How does an antibody hold a surface made largely of loops, where arginines and lysines mix with acidic and aromatic side chains? That is the problem posed by this site on signal peptidase I from Alphaproteobacteria.

The target sequence is: MGTNALFYFGNAAVDQLRNTGWFVGQFVPAELGLRHQTDVELKWGLHKDGEKRSRPLANGNATTISVLIRGGALRVTFDVGGTPQVVTLRKEGDYVVFGPDVVHFWEADGEPIVLSVRFPSVEVERPRLPAGG

We start from this antibody Fv: VH: DVQLQESGPSLVKPSQTLSLTCSVTGDSVTGDYWSWIRKFPGNRLEYMGYVFRRGRTDYNPSLKSRISITRDTSKNQYYLDLNSVTTEDTATYYCANLDRGYWGQGTLVTVSA VL: DIVLTQSPATLSVTPGNSVSLSCRASQSVDRDFHWYQQKSHESPRLLIKYISYRASGIPSRFRGRGRGTRFRLSINSVETEDFGMYFCQQSFSDPQTFGGGTKLEIK

In silico complex, binder last:
């Protein structure tokens, strides 16, 4: 569908393919207009059963919100002062919010669809993780 | 500027332990991923493992019975110990922070009798 | 383990021409996909991070792109200094893995 200078209409499940899940944010090419921006980034996560990001990582200076749209579950493990804490998004609408420099990793059960929102949308050179964590 | 430098023996006998040191300047070893990678003859790169905050480690499953990665925060160094080496462990060994793109110069370790 | 399959194994090119290198991941790696260059007698050098972002000091003739699990590194107008090995790498899940490499050599 075409766009104009005032608005864009699209579908996240379709548009996510072009940027590895990301349909709004800095990762979207600037020539795509309103979808390119640095204030916020959005990912439509279509996950397979057993899919995982097992390498612990923090999202730099960004605040992250992940919302279970439907389907299976997402199990997120946070590093809280060296103590792992697990949050499981199970029901449609379950969500988690976490701040900058929070180390986490995750695993999908079933085929969940997860909307992730991060802000700001910054270049991938991220701040060094906090010392002594 | 961040610099990494490997040091240790260039020749190790089979069945012994290969021990290497990575000295880091310009950054701290306490708060990030600090890795060891090796390059075999024939240009194949193999990720060996890392040490992370609070001493957490992860090792390539192919090595996990033989490998240990540790650190000394007071010296700002981290270490590789690879036990029970064979001639198949002959490689150039690199210390690296892969996320930041920092690599040492590499040190060739030959395993032979 | 996530397998990265690079092709071709060797690529011969006349300086001034353009080339494209391919890497395919066995599963999703999100955007945690990177390209390295290694010249003879040098350490690996980060070229492209997170699919498409050039590392500091990398000339604009190097471009990365990706769609799904398929990734490409393009070098427009190859210069003599570009010859060497090129590796893809993923940092999405442990153990981190590298591709088998593509050798770029003079034709």
């Amino acid at each position: 569908m075409g766009t104009n200078a005032l608005f864009y209409f699209g579908n996240a499940a379709v548009d996510q393919l072009r940027n590895t899940g990301w349909f709004v944010g800095q990762f979207v090419p600037a020539e795509l207009g309103l979808r390119h921006q640095t204030d916020v980034e959005l990912k439509w996560g279509l996950h397979k059963d057993g899919e995982k990001r097992s390498r612990p990582l923090a999202n730099g200076n960004a605040t992250t919100i992940s919302v279970l749209i439907r389907g299976g579950a997402l199990r997120v493990t946070f590093d809280v002062g060296g103590t792992p804490q697990v949050v499981t998004l199970r029901k449609e609408g379950d969500y988690v919010v976490f701040g900058p420099d929070v180390v986490h990793f995750w695993e999908a059960d079933g085929e969940p669809i997860v909307l992730s929102v991060r802000f700001p949308s910054v270049e991938v050179e991220r701040p060094r993780l906090p010392a002594g964590g | 500027d961040v610099q990494l430098q490997e040091s240790g023996p260039s020749l190790v006998k089979p069945s012994q332990t290969l021990s290497l040191t990575c000295s880091v300047t310009g950054d701290s070893v306490t708060g990030d991923y600090w890795s060891w990678i090796r390059k075999f003859p024939g240009n194949r790169l193999e990720y060996m493992g890392y040490v992370f905050r609070r001493g957490r480690t992860d090792y390539n499953p192919s090595l996990k019975s033989r490998i240990s990665i540790t650190r000394d925060t007071s010296k700002n160094q981290y270490y590789l110990d690879l036990n029970s080496v064979t001639t198949e462990d002959t490689a150039t060994y690199y210390c690296a922070n892969l996320d930041r793109g920092y690599w040492g110069q590499g040190t060739l370790v030959t395993v032979s009798a | 383990d996530i397998v990265l399959t690079q092709s071709p194994a060797t690529l011969s090119v006349t300086p001034g021409n353009s080339v494209s290198l391919s890497c395919r991941a066995s599963q999703s790696v999100d955007r945690d996909f990177h390209w390295y260059q290694q010249k003879s007698h040098e350490s690996p050098r980060l070229l492209i991070k997170y699919i498409s972002y050039r590392a500091s000091g990398i000339p604009s003739r190097f471009r990365g792109r990706g769609r799904g699990t398929r990734f490409r590194l393009s070098i427009n107008s190859v210069e003599t200094e570009d010859f060497g090995m090129y590796f893809c790498q993923q940092s999405f899940s442990d153990p981190q893995t590298f591709g088998g490499g593509t050798k770029l050599e003079i034709k």

All structures and binding effects here are computed predictions rather than measurements. Residues are numbered sequentially along each chain, without an antibody numbering scheme. Each variant is built on the current lead, initially the starting design.

We begin with heavy-chain D27N and light-chain K49S, a variant predicted to be a weaker binder. Heavy-chain D27 gives up its salt bridge to target R128, light-chain K49 gives up its bridge to target E125, and the pose shifts. Either lost charge pair could be responsible.

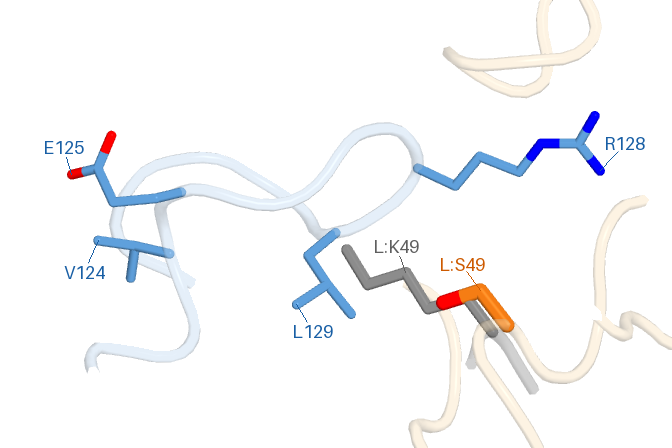
Light-chain K49S near target E125 and L129, with the old side chain gray, the new one orange and target residues blue. Throughout, dashed lines are the polar contacts of just the one model drawn; only those that persist from model to model count as bonds in the text.

Once heavy-chain Y33T and R56L and light-chain D32Y are made, the binder is expected to grip far more loosely. In the lead, both heavy-chain residues rest against target P56, and light-chain D32 pairs with target R53. The variant has no reliable placement, and we cannot divide the blame.

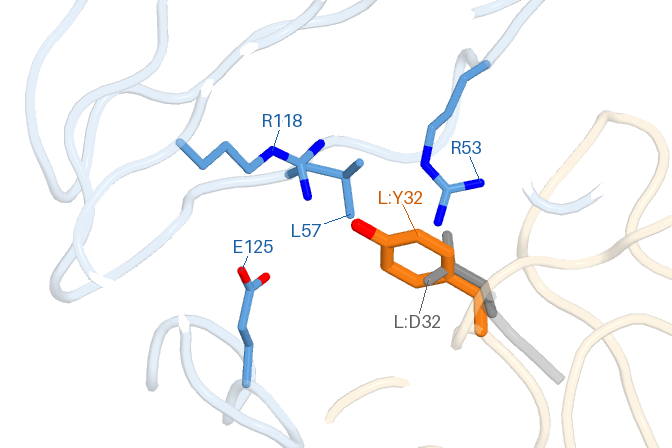
Light-chain D32Y among target R53, L57, R118 and E125.

The short version for heavy-chain D27G and Y33W with light-chain R31H: likely much worse binding. The original side chains meet target R128, R55 and P56, and W22 and F27, respectively. Separate patches change at once, and no trustworthy complex emerges to show which matters.

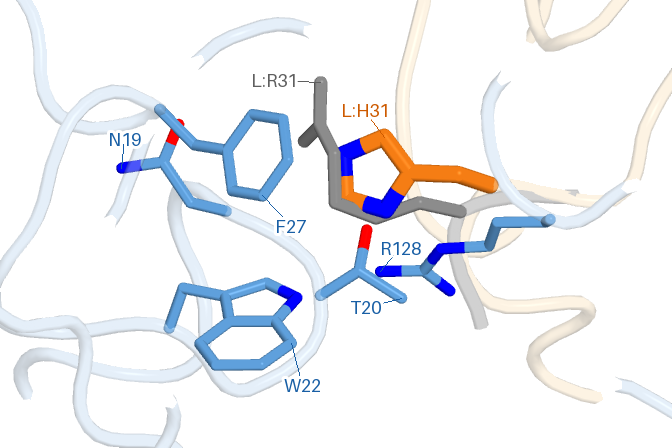
Light-chain R31H beside target T20, W22 and F27.

If we introduce heavy-chain R53K with light-chain D32S and F92Y, binding is predicted to weaken sharply. Target R53 normally has light-chain D32 as its charge partner and light-chain F92 lying against it, while heavy-chain R53 touches target G133. Removing the acid is a plausible cause, though the new arrangement is uncertain.

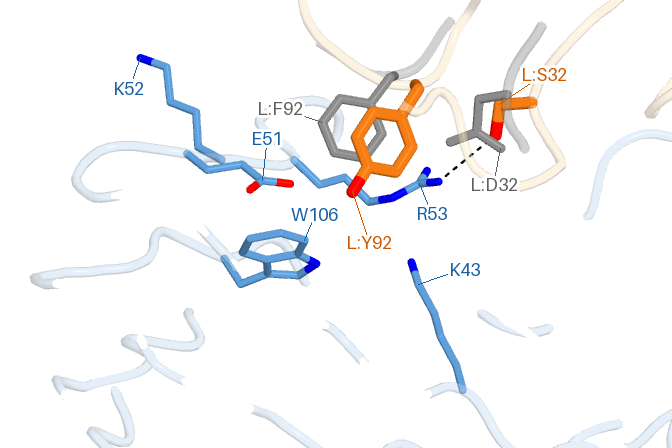
Light-chain F92Y and D32S around target K52, R53 and W106.

As a variant of the current lead, heavy-chain D99E with light-chain S93E is modelled as a far weaker binder. Heavy-chain D99 forms a salt bridge with target R55, and light-chain S93 hydrogen-bonds to the backbone of target K52 and S54. Glutamates sound attractive near basic residues, but their length may not fit, and we have no dependable structure to check.

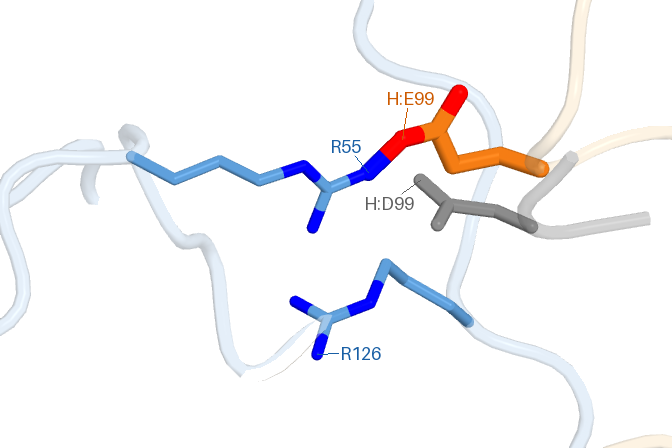
Heavy-chain D99E with target R55 and R126.

With heavy-chain D27W, R54S and R100Y in place, the predicted grip loosens. The tyrosine removes a positive charge close to target R128, but the tryptophan trades a salt bridge with that residue for contact with target A131. The serine forfeits a bridge to target D79 and hydrogen bonds to the backbone of target G132 and G133. Those losses seem to outweigh any relief from repulsion.

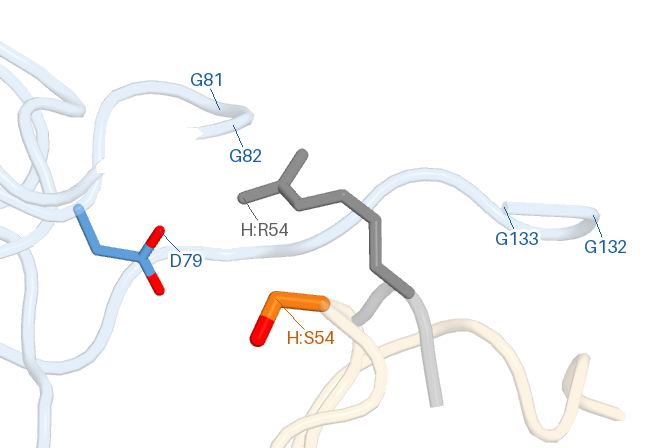
Heavy-chain R54S near target D79, G82, G132 and G133.

For heavy-chain Y33K alone, the verdict is likely much worse binding. The tyrosine lies against target R55 and P56 and hydrogen-bonds to the proline's backbone. Lysine yields no convincing pose, probably because it replaces a broad packing surface with a positive charge beside an arginine.

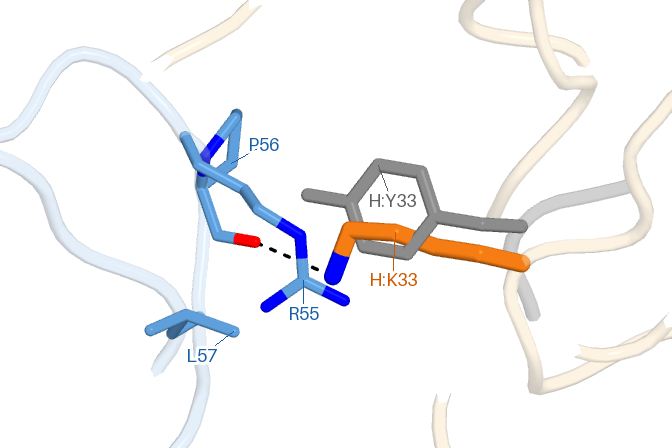
Heavy-chain Y33K beside target R55, P56 and L57.

If light-chain D30Y goes in, binding is expected to weaken. The aspartate hydrogen-bonds to target W22 and bridges to target K43 and R53. Tyrosine instead leans on target K43 and hydrogen-bonds to target H47 and E51, apparently a poor exchange for the negative charge.

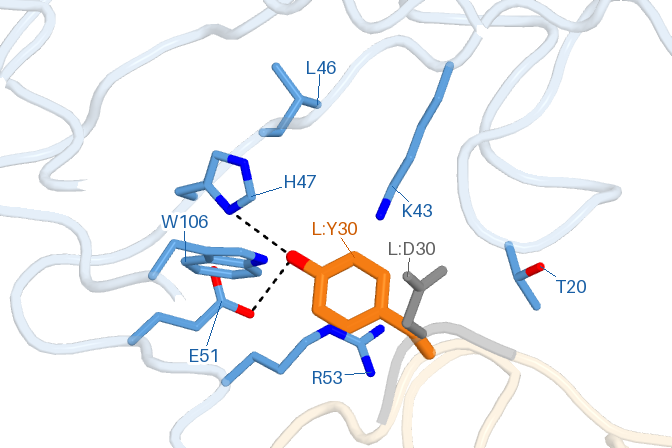
Light-chain D30Y among target K43, H47, E51 and R53.

Light-chain D32G, K49P and F92Y together give a far weaker predicted binder. These swaps remove the charge partners of target R53 and E125 and alter the ring against target W106. Glycine and proline may also disturb the binder's backbone, but without a credible complex that remains conjecture.

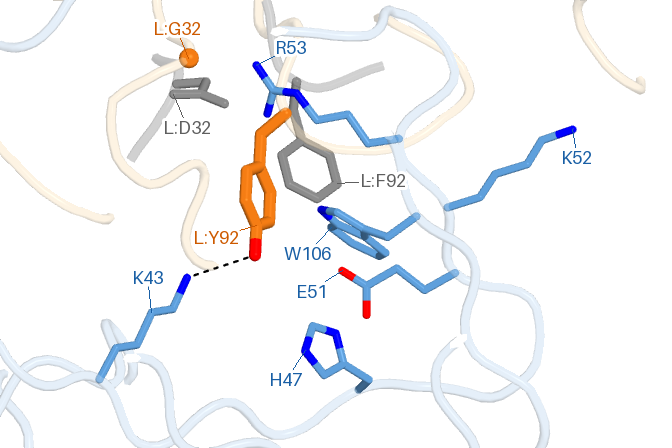
Light-chain F92Y and D32G near target K52, R53 and W106.

Once heavy-chain Y33F and R56M are made, the binder is predicted to grip more tightly, and this becomes the current lead. Phenylalanine loses the hydrogen bond to target P56, yet stays against target R55 and P56 and reaches L57. Methionine only grazes target P56, but removes a positive charge from a basic neighborhood. A less polar surface may suit this patch, though neither swap is tested alone.

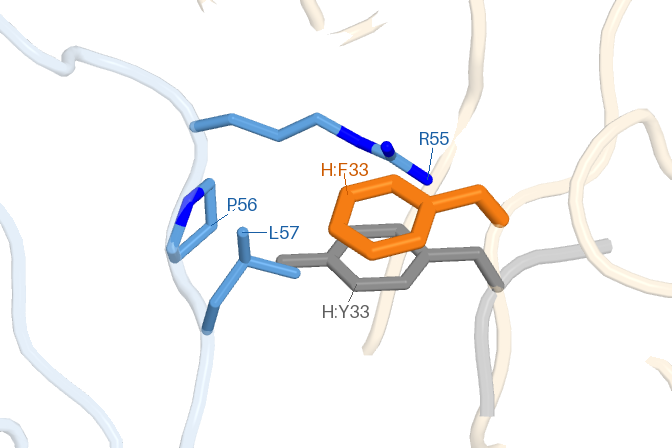
Heavy-chain Y33F with target R55, P56 and L57.

The short version for light-chain F92W and S93E: likely far worse binding. The phenylalanine sits against target R53 and W106, and the serine hydrogen-bonds to the backbone of target K52. With no reliable pose, we can only suspect that tryptophan is too bulky, or that glutamate is repelled by nearby target E51.

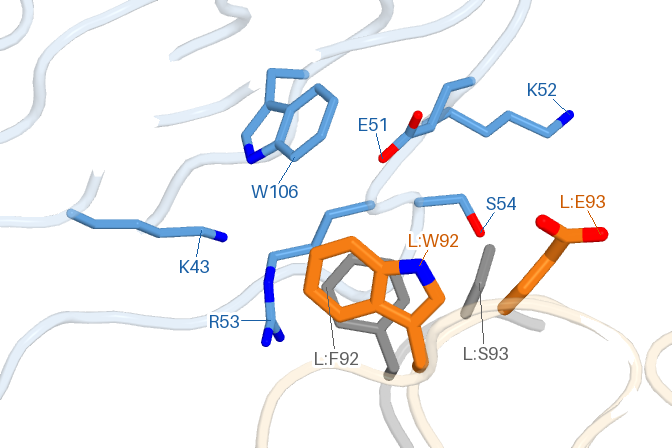
Light-chain F92W and S93E, laid onto the earlier design's pose, near target E51, K52, R53 and W106.

If we make light-chain D30S, computed binding weakens greatly. Serine cannot replace the salt bridges to target K43 and R53, and the complex is no longer well defined. Both a large and a small neutral residue now fare poorly here, which points to the charge itself.

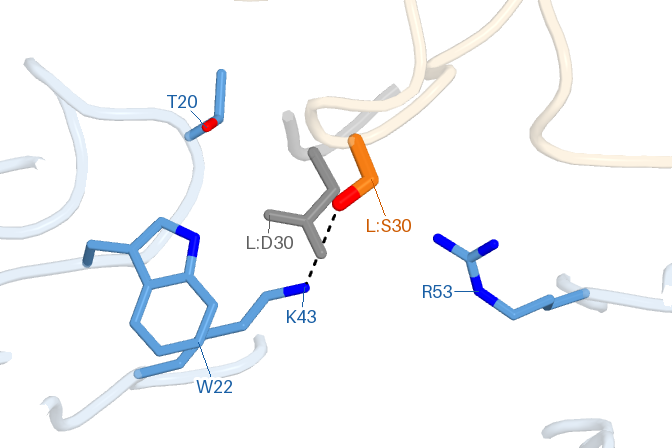
Light-chain D30S among target T20, W22, K43 and R53.

On its own, heavy-chain R53K is predicted to make a stronger binder, and we carry it forward. In the lead it replaces, the arginine bridges to target D79, whereas lysine merely brushes target P130, so the local contacts do not explain the gain. Rearrangement might: heavy-chain F33 reaches target L129 and heavy-chain Y50 meets target R55, although heavy-chain D27 loses its bridge to target R128. The result also casts suspicion on the light-chain swaps that accompanied this one earlier.

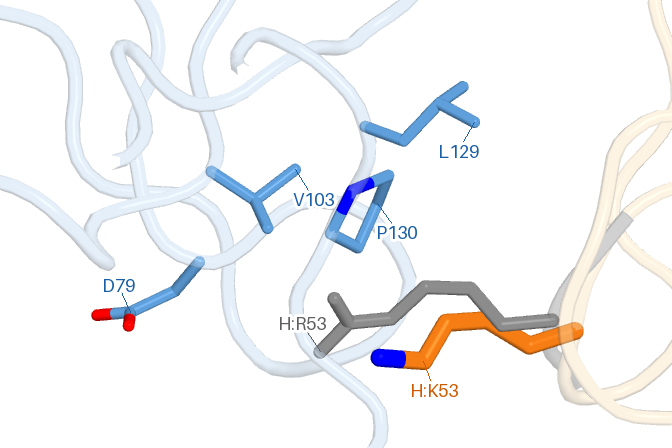
Heavy-chain R53K near target D79, L129 and P130.

Once heavy-chain F52W is made, the expected grip is far looser. The phenylalanine contacts target P56 and P130. A larger ring may not fit against those prolines, though the variant cannot be placed well enough to tell.

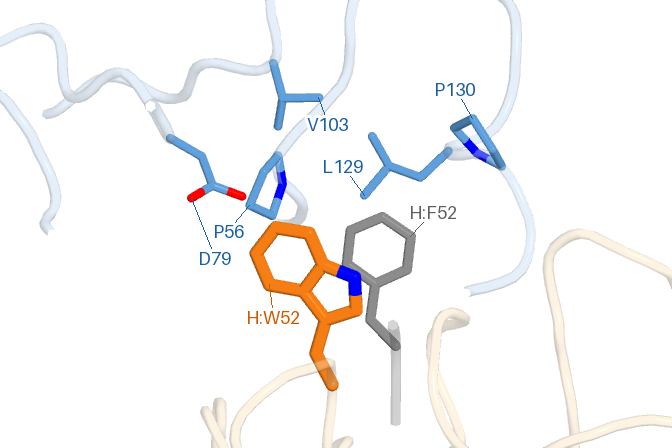
Heavy-chain F52W with target P56, L129 and P130.

For heavy-chain F33I with light-chain K49R and S93F, the answer is likely better binding, and all three swaps stay. Isoleucine keeps contact with target R55, P56 and L129, so an aromatic ring seems dispensable there. Arginine still touches target E125, without the salt bridge. The new phenylalanine exchanges a hydrogen bond to the backbone of target K52 for packing against target W106. That packing may help, but the credit belongs to the set.

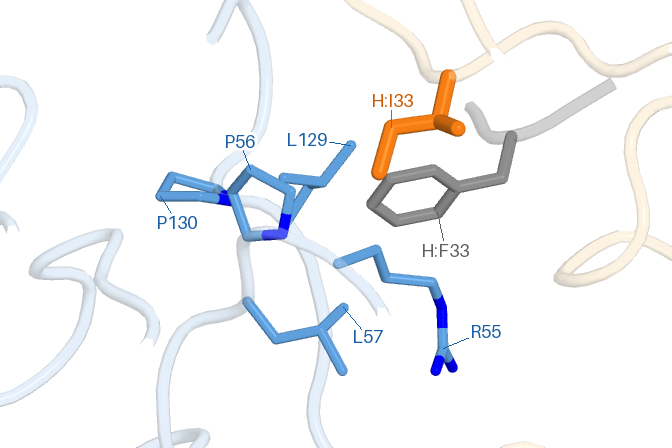
Heavy-chain F33I beside target R55, P56, L57, L129 and P130.

This is our best design, predicted to bind far better than the start. It carries heavy-chain Y33I, R53K and R56M, with light-chain K49R and S93F.

Its sequence is: VH: DVQLQESGPSLVKPSQTLSLTCSVTGDSVTGDIWSWIRKFPGNRLEYMGYVFKRGMTDYNPSLKSRISITRDTSKNQYYLDLNSVTTEDTATYYCANLDRGYWGQGTLVTVSA VL: DIVLTQSPATLSVTPGNSVSLSCRASQSVDRDFHWYQQKSHESPRLLIRYISYRASGIPSRFRGRGRGTRFRLSINSVETEDFGMYFCQQSFFDPQTFGGGTKLEIK

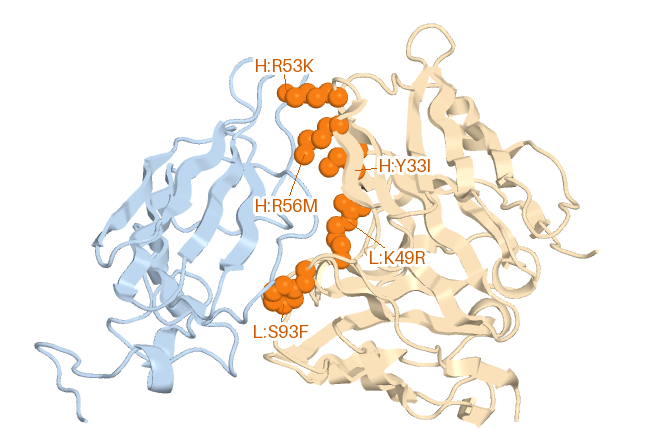
The whole final complex, with the target pale blue, the binder pale orange and side chains that differ from the start as orange spheres.

So what does this target want? The predictions favor short acidic side chains facing its basic residues: light-chain D30 at target K43, light-chain D32 at target R53, and heavy-chain D99 at target R55. The evidence is cleanest for light-chain D30, since the other two change only alongside further swaps.

Around those charges, they favor hydrophobic packing of the right size. That means isoleucine or phenylalanine at heavy-chain 33 and phenylalanine at heavy-chain 52, against target P56 and L129, and phenylalanines at light-chain 92 and 93, against target W106. Lysine is preferred to arginine at heavy-chain 53, while heavy-chain M56 and light-chain R49 and F93 have support only in combination.

The predictions argue against neutralizing light-chain D30, placing lysine at heavy-chain 33, or enlarging heavy-chain 52 to tryptophan. More tentatively, they discourage removing light-chain D32, enlarging light-chain F92, or putting glutamate at light-chain 93. Even on this basic surface, negative charge appears to help only where it fits.